# Fitting a minibinder to a Rhodospirillales hydrogenase protein

The site on this target, a hydrogenase protein from Rhodospirillales (possibly a single domain of it), posed a problem of mixed chemistry. Its helices exposed leucine, isoleucine and alanine side chains, while charged groups and open backbone lay close by. A binder had to cover the greasy surface without stripping water from polar groups and leaving them unpaired. All structures and binding outcomes described here were predicted by computer, and none was measured.

Target sequence: MCLGIPMQVLETDGFTARCTGRGEERRVNVMLIEDVPEGGWVLVHLDRAVRPLEAEEVEPLNRALDAILLAAKGENVDHLFADLIEKATA

Starting minibinder, 94 residues: SEYEEMVRKALENMEKQGSETYKLIKKYLKDPPPKVREVLKRVIKKAGKEDAAQHVKAHMALVAVLGPAPGEDPKKKEKAEKLFILLAEAYLAQ

Predicted structure:
Amino acid sequence: MCLGIPMQVLETDGFTARCTGRGEERRVNVMLIEDVPEGGWVLVHLDRAVRPLEAEEVEPLNRALDAILLAAKGENVDHLFADLIEKATA
Amino acid sequence: SEYEEMVRKALENMEKQGSETYKLIKKYLKDPPPKVREVLKRVIKKAGKEDAAQHVKAHMALVAVLGPAPGEDPKKKEKAEKLFILLAEAYLAQ
């Protein structure tokens, strides 16, 4: 179970929403957050929307989640963060 | 859970590889900003074990620090802290 994944709202009635993200489709509880229109993004945890996401937040979150997946398979993920690593080790 | 095991395996692999990404995660968690330090204490308390909390902390650090706001920009650093805290609060609410 992931702490939070970005999912895009496909359809909502303000209480639950069908959402898609990271190869999944889920019905997500959206009652506790502000309304997110169709096409908008939410951070999903345990089938509940934690908060809306700005569009520019989606790619960095997915990149970090991809890094976890690749590293678990035994792949080195430093190339995904090369700029940050280069600055930190200089 | 299955995801927690995947994160544990990812961290083990990064450590064995001498991954620079792993070193950045460890550095952030060793001396976190004050607000992050406060929420980490609550995460550790809820987890009940340091090892269990370690996987959650590493996931949050990877997502918050390395994903959405890399670099030296103070605004990016603040966004990373807010994202870290957001994920910690989601964990604490379950």

Binder helix 1 lay against target I68, A71 and A72, and helix 2 against the target stretch from V77 to I85. Helix 4 reached from target L3 to F81, and helix 5 covered the target's strands. Each variant was built on the best design so far, called the template, and compared with it. Residues belong to the binder unless marked as the target's.

## E20K/L86D

In helix 2, E20 touched target I85 and made a backbone hydrogen bond to target D78. In helix 5, L86 rested against target L43 and R51.

The modelled interface improved, and this variant became the template. K20 kept the same contacts, while D86 gave up target L43 and formed a salt bridge with target R51. Pairing that arginine with a carboxylate was the likelier source of the gain, although neither change was tested alone.

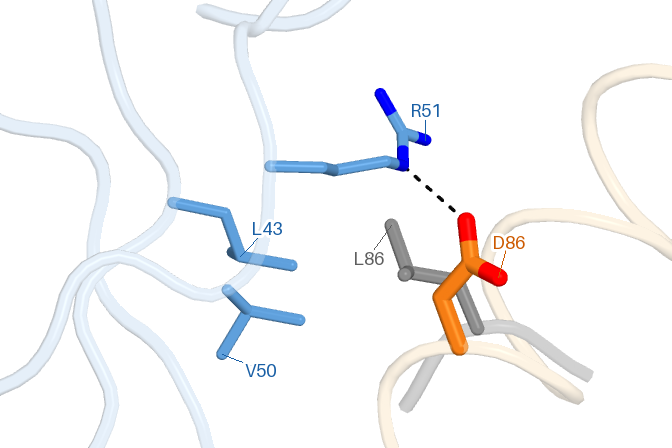
L86D beside target L43, V50 and R51, with the old side chain gray, the new one orange and target residues blue. These views use one predicted model apiece and draw its polar contacts as dashes; the description keeps to bonds found in a majority of the models.

## K20R/A90E

K20 lay by target D78 and I85, and A90 in helix 5 sat against target H45 and V50.

Predicted affinity decreased, so the template stood. R20 preserved the lysine's contacts, and E90 added a hydrogen bond to target H45 and a salt bridge to target R48. These gains did not explain the result; perhaps partly burying a glutamate cost more than its new bonds repaid.

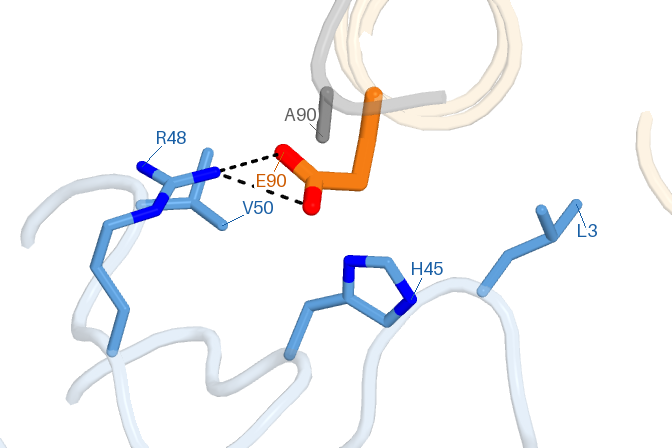
A90E with target L3, H45, R48 and V50.

## T21S/H59N/L87F

T21 in helix 2 hydrogen-bonded to target D78 and touched target V77 and F81. H59 in helix 4 met target L3 and I68, and L87 in helix 5 met target L3 and L43.

This was a poorer predicted binder and was dropped. S21 kept the hydrogen bonds but, lacking threonine's methyl group, lost the nonpolar contacts. N59 lost target I68, and F87 traded target L43 for G4. Looser packing at any of these positions could have been responsible.

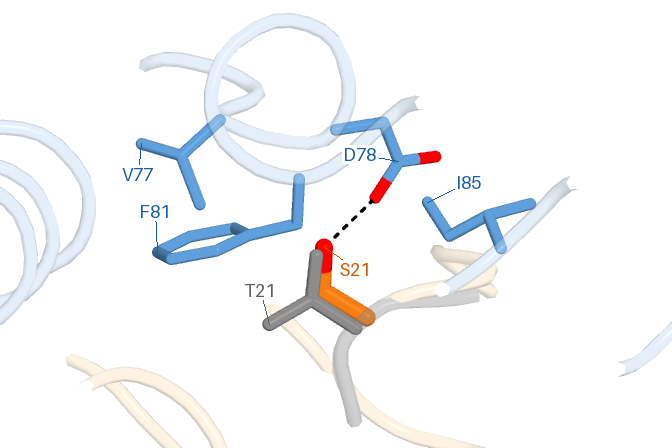
T21S with target V77, D78, F81 and I85.

## A10G/L24Y

A10 in helix 1 nestled among target I68, A71 and A72, while L24 in helix 2 leaned on target L84 and I85.

The modelled interface deteriorated, and neither change was kept. G10 hardly reached the alanine's partners, and Y24 shifted to target A88. Both changes probably weakened hydrophobic packing, and glycine may also have destabilized the helix.

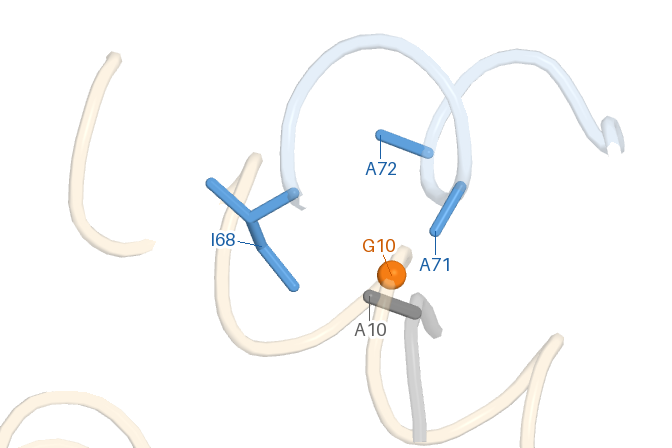
A10G with target I68, A71 and A72.

## A10I/L66E

This variant enlarged A10, which faced target I68, A71 and A72, and put a charge in place of L66, a helix 4 neighbor of target F81.

Predicted affinity decreased sharply, and the template was retained. The variant could not be placed reliably on the target, so its contacts were unknown. Isoleucine may have crowded a tight space, or glutamate may have been ill suited to an aromatic neighbor.

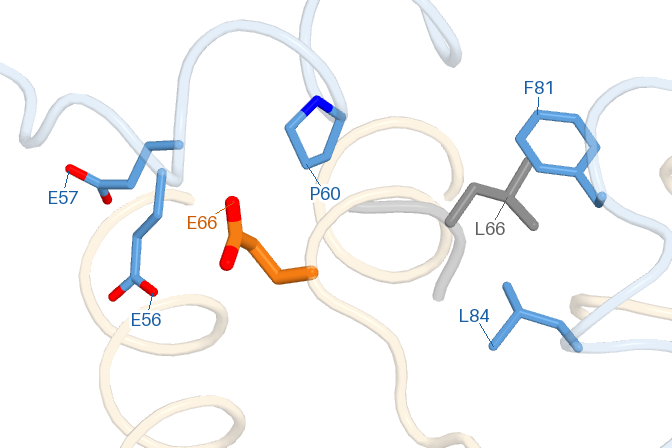
L66E, laid onto the template's pose, with target E56, E57, P60, F81 and L84.

## L24K/K82L/L87Y

L24 touched target L84 and I85, and L87 touched target L3 and L43. K82 in helix 5 held its positive charge near that of target R51.

The result was a poorer predicted binder, which was set aside. K24 retained only target L84, L82 had no stable contact, and Y87 added a hydrogen bond to the backbone of target G4. Reduced packing at position 24 may have outweighed both that bond and the relief of charge repulsion.

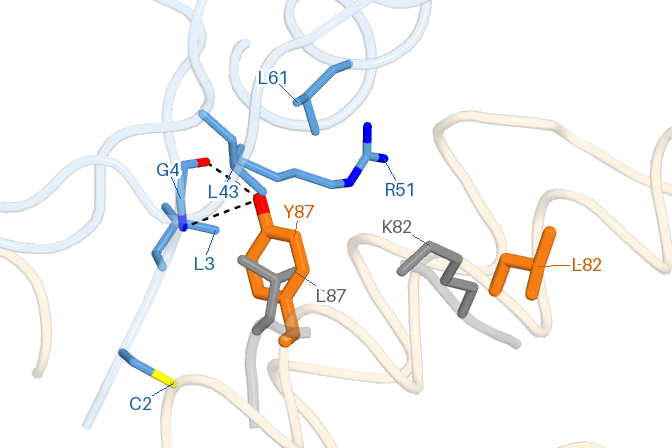
L87Y and K82L with target C2, L3, G4, L43, R51 and L61.

## M14R/L24F

M14 in helix 1 lay on target A71, and L24 on target L84 and I85.

The modelled interface deteriorated severely, and the variant was discarded. No dependable binding arrangement emerged to explain why. A charge facing the target's alanine and a rigid ring in the leucine's space were both plausible liabilities.

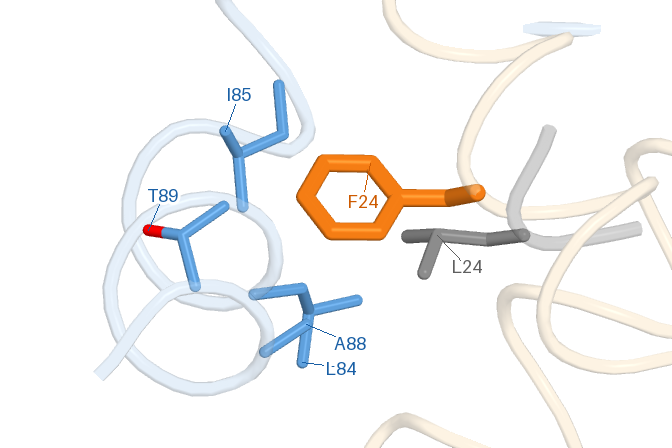
L24F with target L84, I85, A88 and T89.

## L66I/G67L

L66 contacted target F81, while G67, in the loop after helix 4, only grazed target P60.

Predicted affinity stayed about level, leaving the template in place. I66 turned to target P60 and A64, L67 brushed target L84, and A69 gained contact with target K87. The new contacts apparently offset those given up.

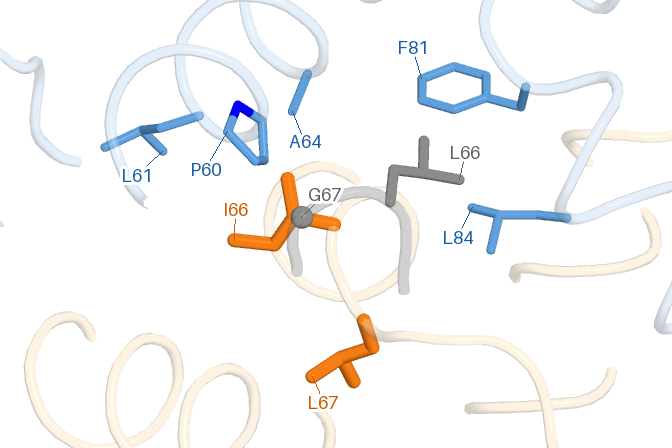
L66I and G67L with target P60, L61, A64, F81 and L84.

## M6L/S19K

M6 in helix 1 rested on target I68 and L69. S19, in the loop before helix 2, hydrogen-bonded to target D78.

This variant was a much poorer predicted binder and went no further. L6 kept the methionine's partners and added target A72, but K19 scarcely reached target D78 despite their opposite charges, and Q17 lost target N76. Lysine may have fitted the loop badly, or leucine's branching may have strained the helix contact.

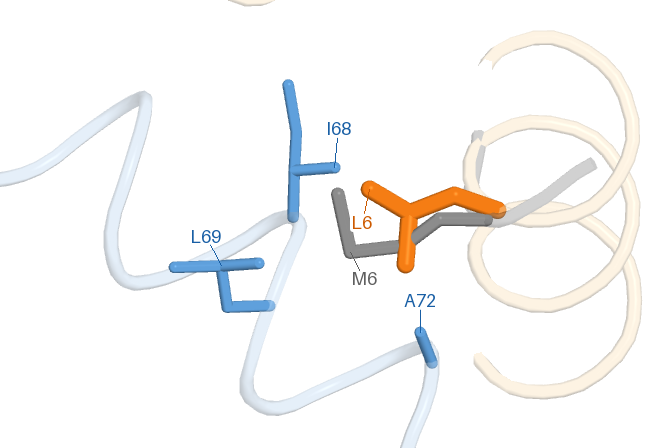
M6L with target I68, L69 and A72.

## M6E/K20E

Glutamate replaced both M6, which touched target I68 and L69, and K20, which met target D78 and I85.

The modelled interface was about as good as before, and the template remained. E6 lay against target L69 and A72, and E20 made the same contacts as the lysine. Unless the two effects cancelled, charge at position 20 mattered little, as would suit a hydrogen bond made through the backbone.

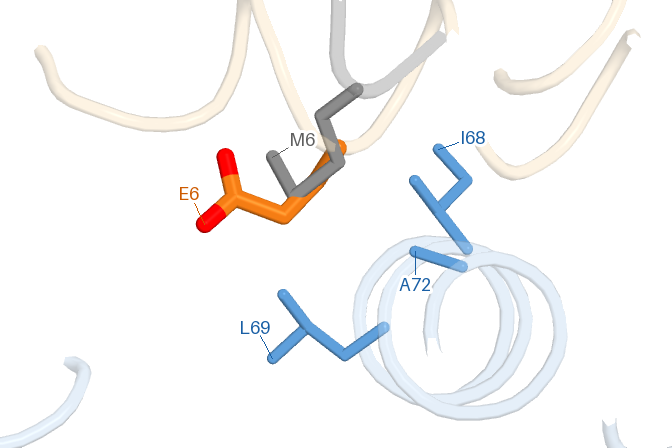
M6E with target I68, L69 and A72.

## Q17L/Y91L

Q17 in helix 1 hydrogen-bonded to the backbone of target G74 and touched target N76. Y91 in helix 5 lay on target L3.

Predicted affinity decreased, and both changes were left behind. L17 still touched target N76 but had no polar group for the hydrogen bond, while L91 moved to target M1. Leaving the target's backbone without its partner was one likely cost.

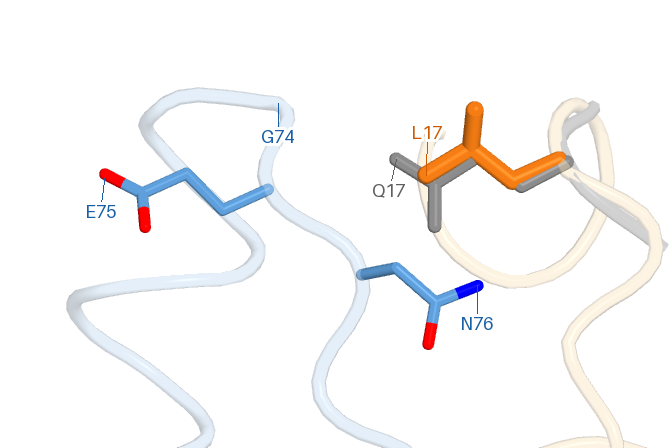
Q17L with target G74, E75 and N76.

## K9E/V65Y

K9 in helix 1 lay against target A72, and V65 in helix 4 only just reached target L84.

This was a better predicted binder and became the template. E9 made little contact, whereas Y65 settled against target L84, as did L66, and the backbone of G67 hydrogen-bonded to target R63. Fuller coverage of the target's leucine probably helped, though the charge reversal could have contributed. The gain came despite the loss of the bond between S19 and target D78.

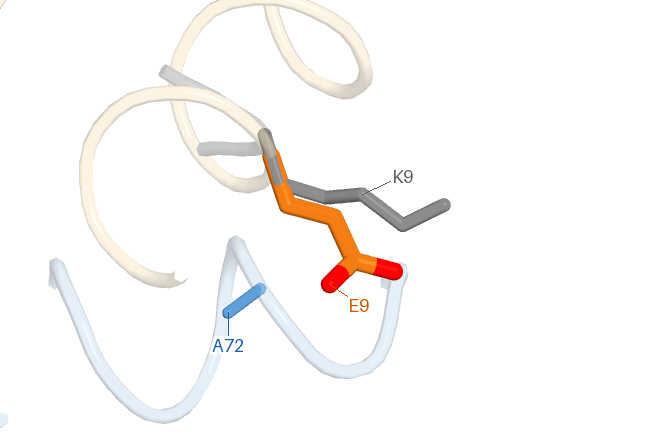
K9E with target A72.

## Q54E/V63S/K75E

V63 in helix 4 touched target L61 and A64. Neither Q54 in helix 4 nor K75 in helix 5 had a lasting target contact.

Predicted affinity increased, and all three changes entered the template. S63 barely met the valine's partners, and both glutamates stayed off the interface. Nearby, P68 gained contact with target P60, and the backbone of A69 hydrogen-bonded to target K87. The smaller serine may have let this loop settle closer, but a longer-range charge effect was also possible.

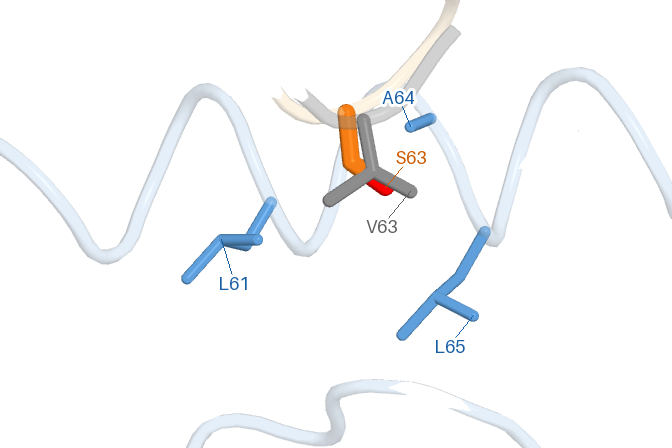
V63S with target L61, A64 and L65.

## M6L/Q17N/Y65I

M6 contacted target I68 and L69, Q17 reached target G74 and N76, and Y65 covered target L84.

The modelled interface deteriorated greatly, so the template was kept. L6 again added target A72, but the shorter N17 lost the hydrogen bond to target G74, and I65 only skimmed target L84. P68 and A69 also lost their contacts. Insufficient reach was a reasonable explanation, although M6L had now appeared in two large declines.

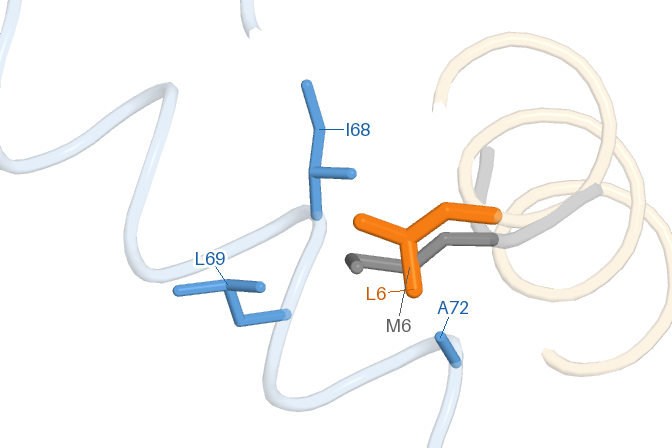
M6L with target I68, L69 and A72.

## L24I/Y65F

L24 lay on target L84 and I85, and Y65 shared target L84 with it.

Predicted affinity decreased steeply, and neither change was adopted. I24 kept both partners and added target A88, and F65 still touched target L84, so the local contacts did not explain the drop. Elsewhere, V7 lost target I68, T21 lost target V77, and H59 lost a hydrogen bond to the backbone of target L3. Altered branching or the missing hydroxyl may have shifted the whole binder.

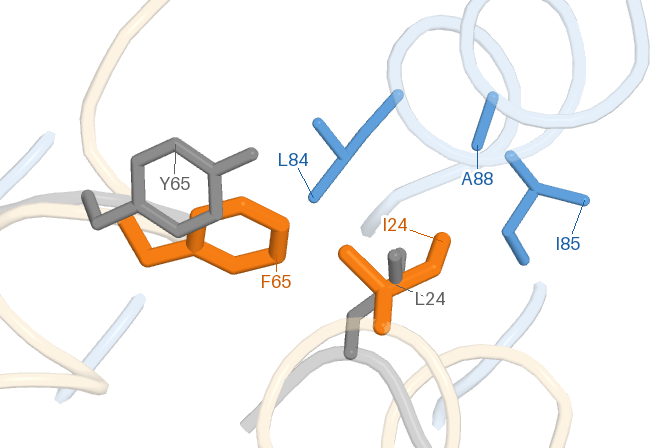
L24I and Y65F with target L84, I85 and A88.

## M6H/E9N/A90R

In the template, M6 touched target I68 and L69, E9 touched target A72, and A90 touched target H45 and V50.

A far poorer predicted binder resulted, and it was not carried forward. H6 and N9 contacted only target A72, and R90 only target V50. H59 and A69 lost their hydrogen bonds to the target. Reduced packing may have combined with repulsion between R90 and the arginines on the target's strands.

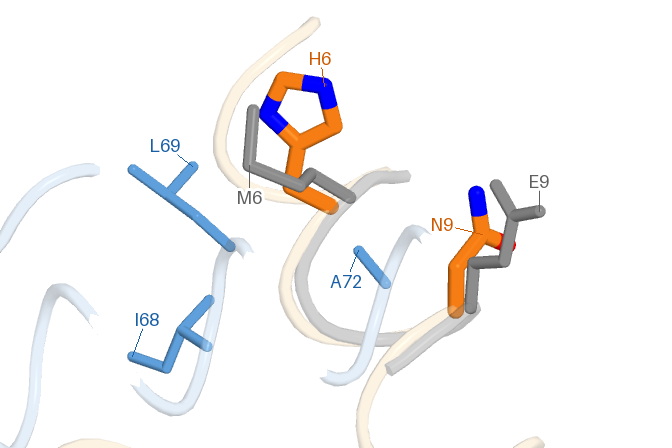
M6H and E9N with target I68, L69 and A72.

## K9E/E20K/Q54E/V63S/V65Y/K75E/L86D

The best design was the template formed by adding Q54E/V63S/K75E to E20K/L86D and K9E/V65Y. It was a far better predicted binder than the starting design, and its interface was modelled with confidence.

Final sequence: SEYEEMVREALENMEKQGSKTYKLIKKYLKDPPPKVREVLKRVIKKAGKEDAAEHVKAHMALSAYLGPAPGEDPEKKEKAEKLFIDLAEAYLAQ

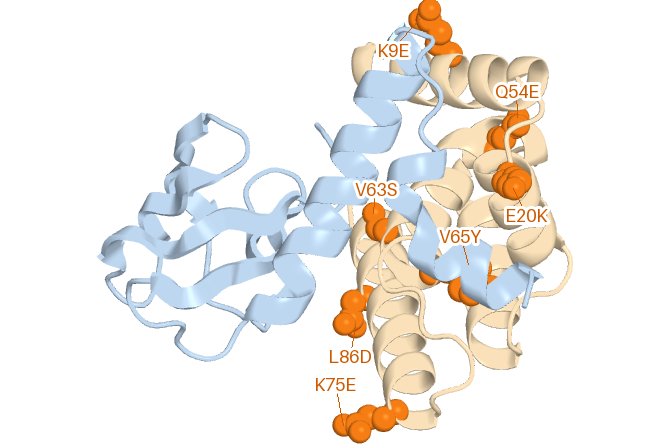
The whole final complex, with the target pale blue, the binder pale orange and side chains that differ from the start as orange spheres.

## What the predictions favored

Because changes always came in groups, preferences at single positions remained inferences. The predictions favored a closely fitted nonpolar center: alanine at 10 and methionine at 14 by target A71, leucine at 24 on target L84 and I85, tyrosine at 65 on target L84, and leucine at 66 on target F81. Near the strands, they favored leucine at 87 against target L3 and L43, and a small alanine at 90.

Around that center, the preferred polar side chains reached specific partners: N13 and Q17 to the target backbone from A71 to G74, T21 to target D78, H59 to the backbone of target L3, and D86 to target R51. Position 20 appeared to accept either charge, and position 63 accepted serine. At position 6, glutamate was tolerated, while leucine and histidine appeared only in much poorer predicted binders.

The predictions argued against resizing A10, replacing L24 or Y65 even with close relatives, shortening Q17 or removing its amide, and placing long charged side chains at 14, 66 or 90. An added hydrogen bond or salt bridge did not guarantee higher predicted affinity.